A protein surface of helices and short loops poses a mixed chemical problem. Its exposed nonpolar side chains need covering, while the backbone groups and charges between them need water or a polar partner. The target here, the KHG-KDPG bifunctional aldolase from Gloeobacterales, offers such a surface, and the binder is a nanobody (VHH). All structures and effects on binding described here come from calculation, not experiment.

Target sequence: MSHALCHRFIEHRLLAIVRADSAPAALAIGRAVVTGGFRLVEVTLTTPGAEQVVGELRGSGGEVLVGCGTVLTPEAARRAIGWGAHFVVSPHTDPEIIATAHQLGALAIGGALTPNEIVAAWQAGADLIKVFPVAQVGGLAYLKALRGPFPDLPLLPTGGIGEDDYLDYLAAGATAVGVGQALAPQGEVREGRWGTVAGRASDWVMRLAEGNGCLVPGERR

Starting nanobody: QVQLQESGGGLVQAGGSLRLSCAASGSDFSPYNMGWYRQAPGKEREFVAAITDSVLTEYRDSVKGRFTISRDNAKNTVYLQMNSLKPEDTAVYYCAALDHSIERIDTYWGQGTQVTVSS

This is the structural model for those sequences.
């Protein structure tokens, strides 16, 4: 288990989930959100050319962690880590995927939705627990309810989180949040509006940082 | 701790050019994400451009092709070259640094420099 890489999720708290119809689009999204200040990027294995995208995003700078999502088997985990992924993300929990990732020096993020599944993911050794799809089961209120019995587990709520509530999830105790289409909507991706995507990413990072107590001279908010 | 100071603002006619500078002091900014934001009176602060430590750049769509961000790490300075200026570019321009190297994300902001584009 890599304790140092887990701290990167605690430090950066914003995970961009990149799913696209082509490798060029996925790479452009990933570069835009990194340029805006994201440092945690997950490329889904359903994205065509994911190997190339992972490799190129790894070259974005030494501070960016790149992982693969939609990892459904230990062999898929092995492939993704062989491409250079720092972490793998599954929508479910498979102890063999987690063990494989750890043997290869990567983080494993296990998916869960219910309390039983969350405990199972933690007991299987997941480094973080992706609570997915959180919006469909009550969103922020669901996370708050989970924090009663699980005040210290590393929870990563994902699904339907966007501009209006990502900070609320973090304030309610999410370790980090997974964000996808709200950050890079399909219409903007189709039109190649990478500056809009980067600007949104930058706004989200800056608002998070301002909530950490940083003062901005002349800022009204 | 980084301190940022902008310069180079002023009054310019539409179609003209300005070059903004942002000098950093207090520590080396080479590992930081650097950017420019702007705020017109009564409006929200908006993203203009950013440049990473590995020199990836992105621009607000409305300024792309007219503005260029660059950095000189030896001088601890970030630049924004603004060409083909329009009245809607009128704003206070702020330099920002995003520090990813500590236990939480922190930002540092300059005090801003006024850019006024007359029609």
């Amino acid at each position: 288990m890599s304790h140092a890489l887990c701290h990167r999720f605690i430090e950066h708290r914003l995970l961009a989930i990149v799913r696209a119809d082509s490798a060029p689009a996925a790479l452009a999204i990933g570069r835009a959100v990194v340029t805006g200040g994201f440092r945690l990027v997950e490329v889904t294995l359903t994205t065509p050319g994911a190997e190339q995208v992972v490799g190129e995003l790894r070259g974005s700078g030494g501070e960016v962690l790149v992982g693969c999502g939609t990892v459904l088997t230990p062999e898929a985990a092995r492939r993704a880590i062989g491409w250079g992924a720092h972490f793998v993300v599954s929508p479910h929990t498979d102890p063999e995927i987690i063990a494989t990732a750890h043997q290869l020096g990567a983080l494993a993020i296990g998916g869960a939705l219910t309390p039983n599944e969350i405990v199972a993911a933690w007991q299987a050794g997941a480094d973080l627990i992706k609570v997915f799809p959180v919006a469909q089961v009550g969103g922020l209120a669901y996370l708050k309810a989970l924090r009663g019995p699980f005040p210290d587990l590393p929870l990563l709520p994902t699904g339907g989180i966007g501009e209006d509530d990502y900070l609320d999830y973090l304030a309610a105790g999410a370790t980090a949040v997974g964000v996808g289409q709200a950050l890079a909507p399909q219409g903007e991706v189709r039109e190649g509006r990478w500056g809009t995507v980067a600007g949104r990413a930058s706004d989200w990072v800056m608002r998070l940082a301002e909530g950490n107590g940083c003062l901005v001279p002349g800022e009204r908010r | 701790q980084v301190q940022l100071q902008e310069s180079g603002g002023g009054l310019v006619q539409a179609g003209g050019s300005l070059r903004l500078s942002c000098a950093a002091s207090g520590s080396d900014f080479s590992p930081y994400n650097m950017g420019w934001y702007r705020q017109a009176p009564g409006k929200e602060r908006e993203f203009v451009a950013a440049i990473t430590d590995s020199v990836l750049t992105e621009y607000r769509d409305s300024v792309k092709g007219r503005f260029t961000i660059s950095r000189d790490n030896a001088k601890n300075t970030v630049y924004l070259q603004m060409n083909s200026l329009k009245p809607e570019d009128t704003a206070v321009y702020y330099c920002a640094a995003l520090d990813h190297s500590i236990e939480r994300i922190d930002t540092y902001w300059g005090q801003g420099t006024q850019v006024t584009v007359s029609s």

Residues are numbered sequentially along each chain, not by an antibody scheme. Every edit is in the nanobody, and each variant is built from and compared with the current lead, initially the starting design.

Q: What does N33->T, in CDR1, do to predicted binding?

A: Predicted binding is much weaker, and N33 stays. The asparagine hydrogen-bonds to target R39 and the backbone of target T35, whereas the threonine variant cannot be placed reliably on the target. The shorter, branched side chain probably cannot span these partners as the amide does.

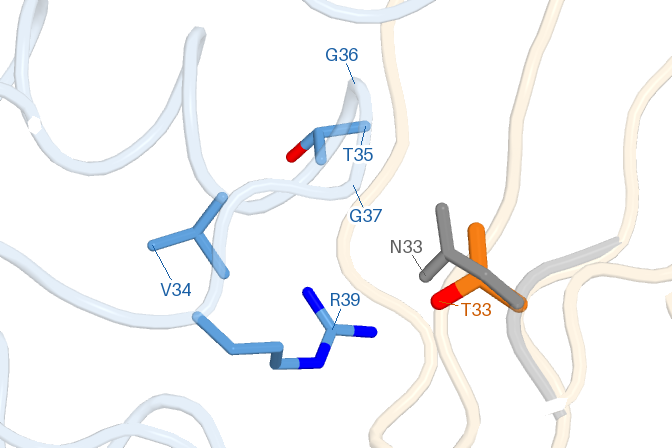
N33->T is laid onto the lead's pose, with the old side chain gray, the new one orange and target residues, including T35 and R39, blue. Throughout, dashed lines are the polar contacts of just the one model drawn; the text goes by what most predictions agree on, which may be fewer bonds.

Q: How does E58->I in CDR2 fare together with I105->Q in CDR3?

A: The pair ranks far lower and is dropped. In the lead, E58 rests against target T35, W194 and A198 and hydrogen-bonds to the G195 backbone. Binder I105 covers target H12 and V205, with a backbone hydrogen bond to N212. The variant has no dependable bound arrangement. Losing a polar group at 58 or adding one at 105 could be responsible, but the effects cannot be separated.

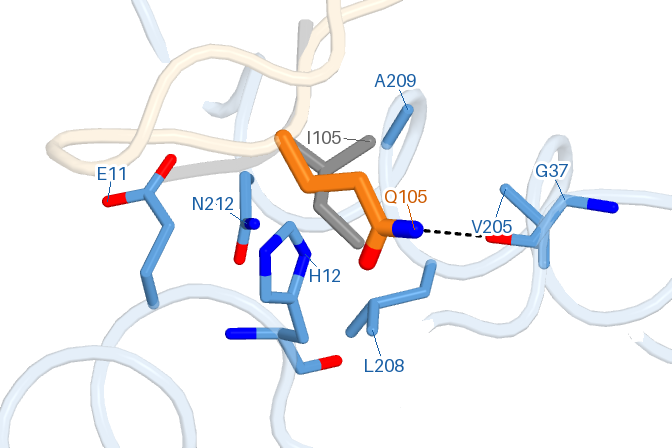
I105->Q is shown with target H12, V205 and N212.

Q: What follows from combining S54->Y in CDR2 with E103->M in CDR3?

A: The combination is strongly disfavored by the calculation and is not kept. Binder S54 hydrogen-bonds to the backbone of target S60, while binder E103 only grazes target E11. The new residues' contacts are uncertain. Tyrosine may be too large for the serine's place beside the target loop, though the methionine could also contribute.

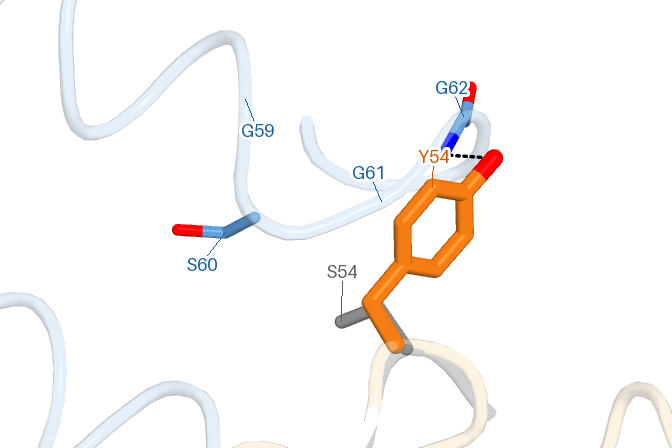
S54->Y is shown beside target residues G59 to G62.

Q: Where does D53->L, in CDR2, rank?

A: It ranks far below the current lead, which keeps D53. The aspartate makes only a glancing contact with target S60, yet the leucine variant yields no trustworthy complex. So slight a contact does not explain the loss. One possibility is that aspartate helps shape the CDR2 turn.

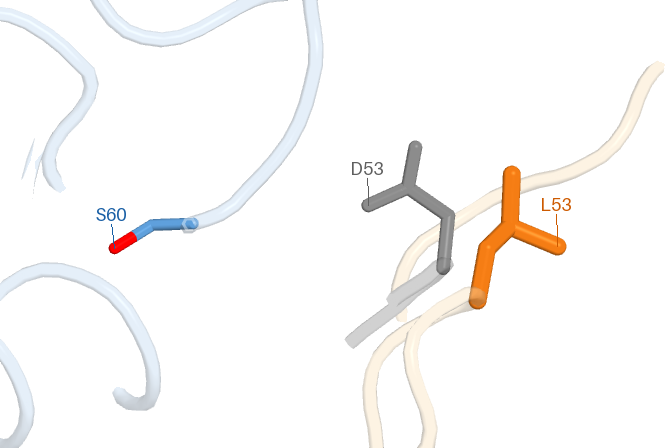
D53->L is overlaid on the lead's pose near target S60.

Q: What is the effect of T107->G, in CDR3?

A: It is predicted to improve binding greatly, and this variant becomes the current lead. Threonine sits against target M206 and A209, while glycine only brushes these and target C214 and L215. Elsewhere, binder Y37 gains hydrogen bonds to the side chain and backbone of target D203, and contact with target G195 passes from binder D61 to E58. The salt bridge from binder R45 to target E210 is lost. Threonine branches at its beta carbon, next to the backbone, and removing that branch may let the nanobody settle better against the helix.

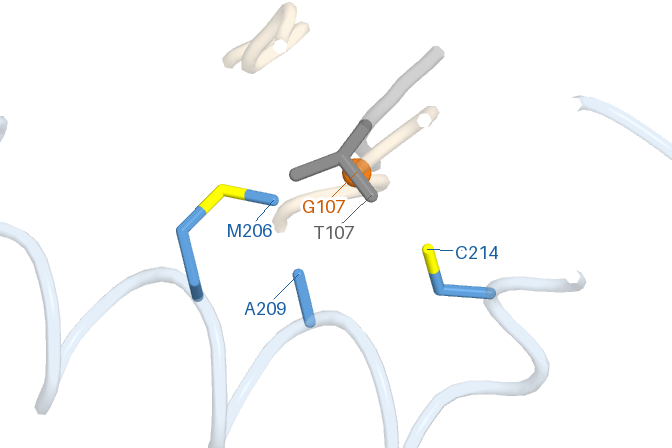
T107->G is shown with target M206, A209 and C214.

Q: With G107 in place, how does S101->Y in CDR3 compare?

A: Predicted binding is sharply reduced, so S101 remains. The serine lies at the fringe of target E11, and the tyrosine variant's position on the target is unresolved. The old contact explains little, but a large ring might crowd the interface or distort CDR3.

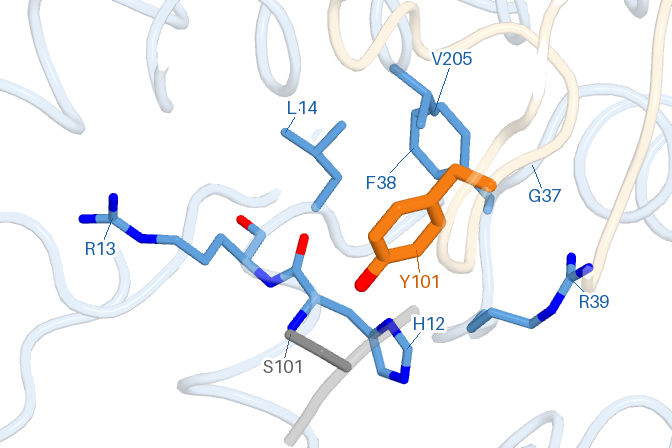
S101->Y is laid onto the lead's pose near target H12, R13 and R39.

Q: How does the calculation treat R104->D, in CDR3?

A: It ranks the variant far lower, and R104 is retained. Arginine lies against target N212, while the aspartate variant has no well-defined binding mode. The edit both shortens the side chain and reverses its charge, and either change could matter.

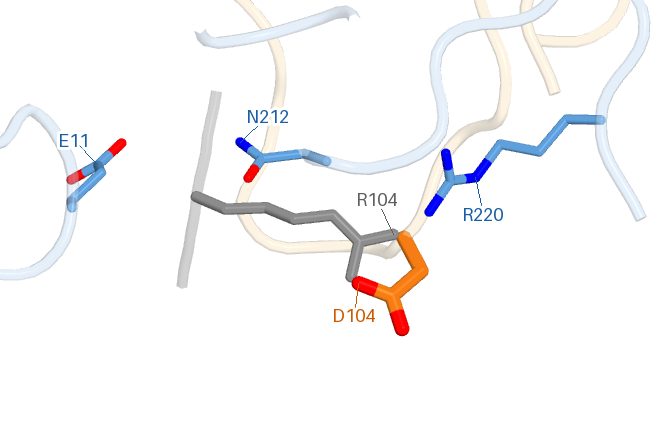
R104->D is superimposed on the lead's pose with target E11, N212 and R220.

Q: What about a neutral residue there, R104->T?

A: This is also predicted to impair binding severely and is set aside. No reliable complex emerges to show what replaces arginine's contact with target N212. Since threonine is uncharged, an added negative charge cannot be the whole explanation at this position. Arginine's reach or its positive charge may be needed.

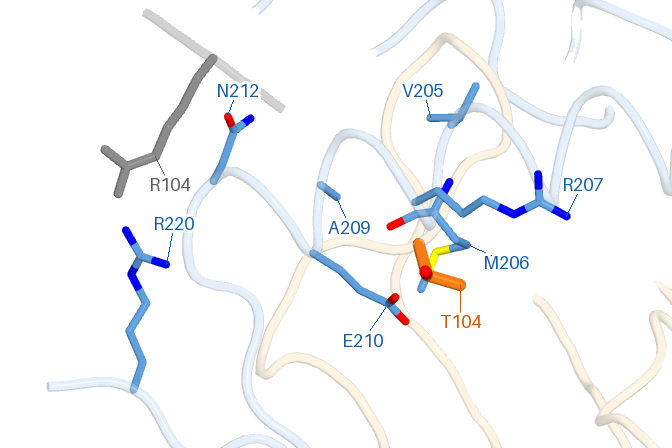
R104->T is overlaid on the lead's pose near target A209, E210 and N212.

Q: What happens with A50->H, in CDR2?

A: Predicted binding is far weaker, and the lead keeps A50. The alanine methyl group meets target T35, which binder N33, T52 and E58 also surround. The histidine variant cannot be positioned with any certainty, plausibly because this cluster leaves no room for a ring.

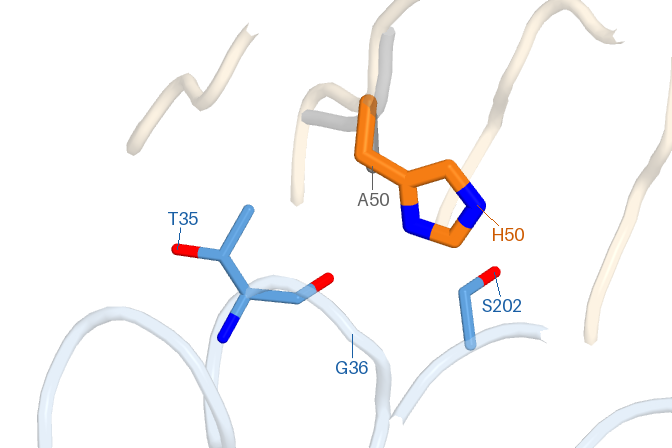
A50->H is shown with target T35, G36 and S202.

Q: How do L98->I and G107->I, both in CDR3, perform together?

A: The variant ranks lower, so neither edit is kept. Binder L98 contacts target V205 and M206, but I98 reaches only V205. Binder I107 presses on target M206 and A209, which glycine only skims. Meanwhile, binder Y37 loses its hydrogen bonds to target D203, and binder F47 loses contact with target S202. A beta branch at 107 may again shift the nanobody, although the edit at 98 could equally carry the cost.

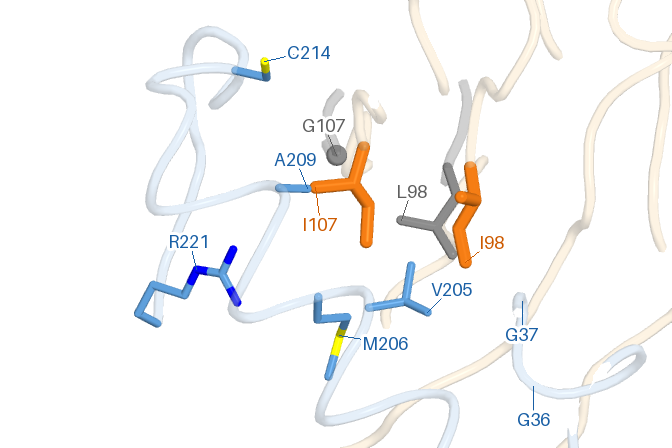
L98->I and G107->I are shown with target V205, M206 and A209.

Q: What does E58->Q, in CDR2, change?

A: Predicted binding is essentially unchanged, and E58 stays. Glutamine keeps the contacts with target T35, W194 and A198 and exchanges G195 for A32, while binder R45 regains its salt bridge to target E210. This suggests that the size and shape of residue 58 matter more than its charge.

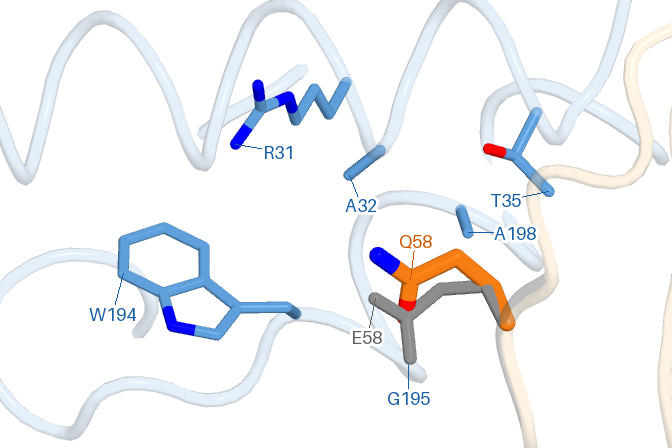
E58->Q is shown among target A32, T35, W194 and A198.

Q: Where does H100->F, in CDR3, place?

A: It ranks about level with the current lead and is not adopted. Histidine lies against target H12 and R39 and hydrogen-bonds to the G37 backbone. Phenylalanine touches the same residues without that bond. Elsewhere, binder D61 gains a salt bridge to target R193, and binder Y94 meets target P217. The site appears to accept another aromatic ring, with the new contacts perhaps offsetting the lost bond.

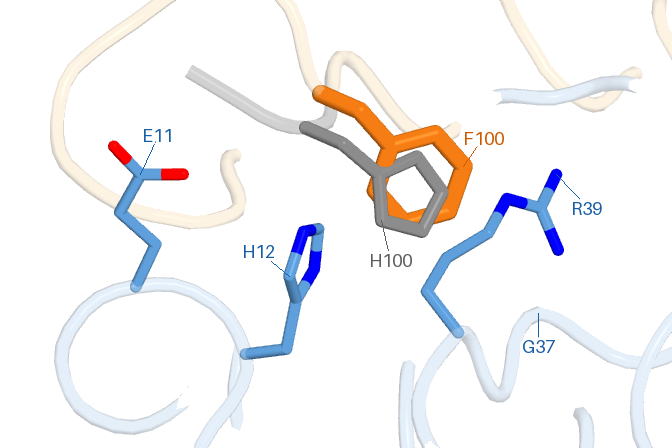
H100->F is shown with target H12, G37 and R39.

Q: How does R104->E, in CDR3, fare?

A: It is heavily disfavored by the calculation, and R104 remains. The model gives no credible placement for the variant. Glutamate is longer than aspartate or threonine, yet it too fails to substitute. Arginine's contact with target N212 hardly explains such sensitivity, so a role for its charge or in shaping the loop remains a conjecture.

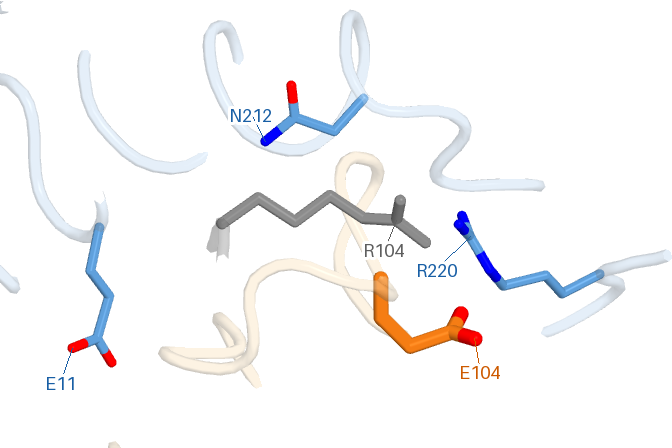
R104->E is laid onto the lead's pose with target E11, N212 and R220.

Q: What is the result of N33->Q, in CDR1?

A: Predicted binding is greatly reduced, and the edit is discarded. Glutamine carries the same amide that N33 uses to bond with target R39 and the T35 backbone, but the variant finds no convincing fit. Taken with the threonine result, this suggests that the site needs an amide at just the distance asparagine provides.

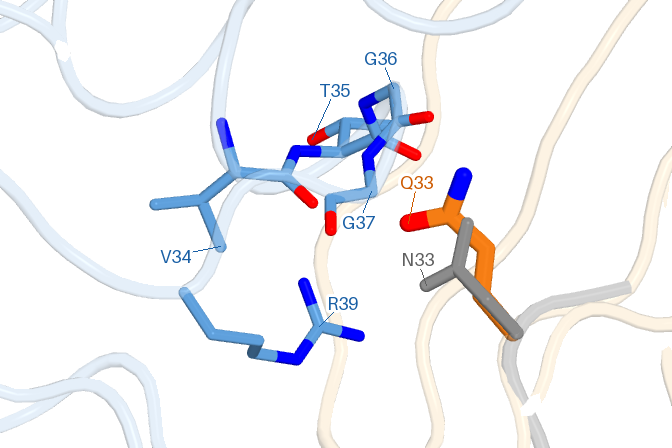
N33->Q is superimposed on the lead's pose near target T35, G37 and R39.

Q: How does G107->L, in CDR3, compare with the current lead?

A: Predicted binding is about the same, so G107 is kept. Leucine leans on target M206, A209 and E210, where glycine makes little contact. Binder L56 gains contact with target R31, while binder L98 loses target M206 and binder Y37 loses its bonds to target D203. Bulk is thus tolerated at 107, and the D203 bonds seem dispensable. Leucine branches farther from the backbone than threonine or isoleucine, which fits the inference that beta branching is the difficulty.

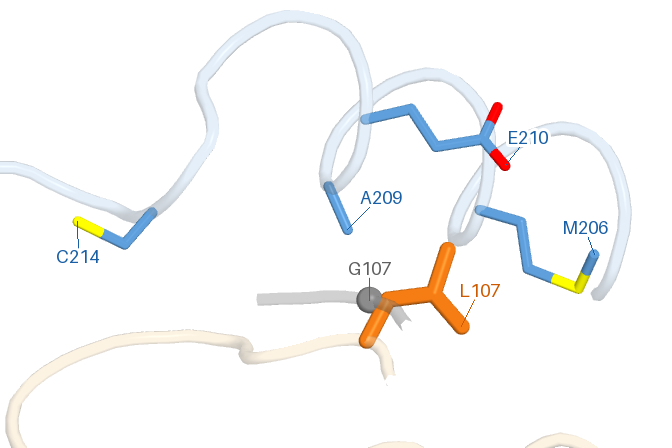
G107->L is shown with target M206, A209 and E210.

Q: What does H100->Y, in CDR3, do?

A: It is predicted to improve binding, and the variant becomes the current lead. Tyrosine keeps histidine's contacts with target H12 and R39 and its hydrogen bond to the G37 backbone, and also lies against G37. Phenylalanine offers similar coverage without the bond and only ties with histidine. The benefit therefore probably comes from combining a larger ring with hydrogen bonding.

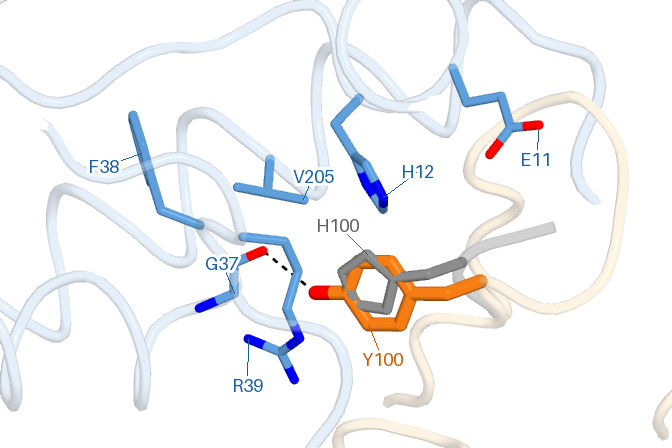
H100->Y is shown with target H12, G37 and R39.

Q: What comes of pairing Y32->L in CDR1 with D106->K in CDR3?

A: Predicted binding is stronger, and both edits are carried forward. Neither tyrosine nor leucine at 32 makes lasting contact with the target. Binder D106 lightly touches target A209 and N212, and K106 only grazes A209. Binder R104 also comes close to target R13, a pairing of like charges that would normally be unfavorable. These contacts do not explain the gain, and neither edit can be credited alone.

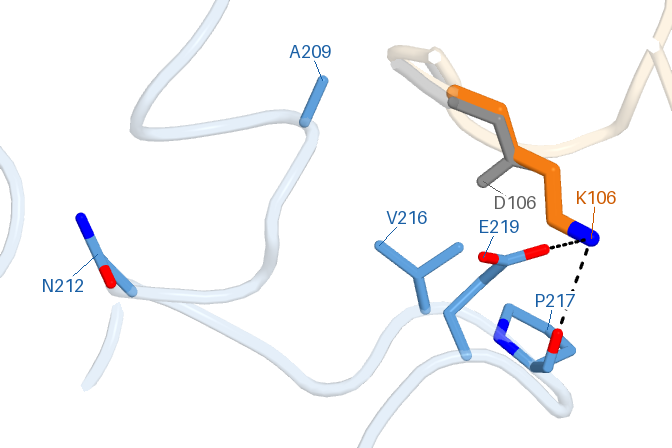
D106->K is shown with target A209, N212 and E219.

The best design overall carries Y32->L, H100->Y, D106->K and T107->G. It ranks far above the start, and its interface is modelled with confidence.

Final nanobody: QVQLQESGGGLVQAGGSLRLSCAASGSDFSPLNMGWYRQAPGKEREFVAAITDSVLTEYRDSVKGRFTISRDNAKNTVYLQMNSLKPEDTAVYYCAALDYSIERIKGYWGQGTQVTVSS

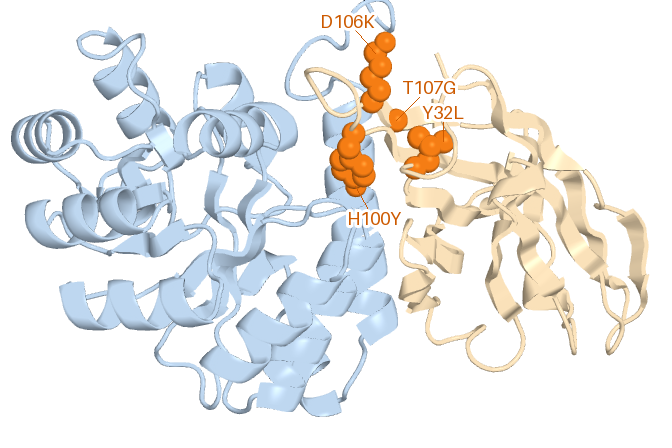
The final complex is shown with the target pale blue, the binder pale orange and the side chains that differ from the start as orange spheres.

The predictions favor a binder that fits closely around target T35 and the nearby loops. That means asparagine at binder position 33, a small residue at 50, and glutamate or glutamine at 58. Short polar side chains at binder 53 and 54 hydrogen-bond to the backbone of target G62 and S60. At binder 100, the preferred side chain is tyrosine, which covers target H12, G37 and R39 while bonding to the backbone.

Along the target helix from G195 to E210, the modelled interface relies on nonpolar contact from binder F47, L98, I105 and W109, with hydrogen bonds from binder Y37, E58, D61 and W109. Glycine or leucine suits position 107, and arginine is favored at 104 for reasons the contacts leave open. Binder L32 and K106 are supported only as a pair.

The predictions argue against beta branching at 107, large rings at 50 or 101, leucine at 53, a longer or shorter side chain at 33, and acidic residues or threonine at 104.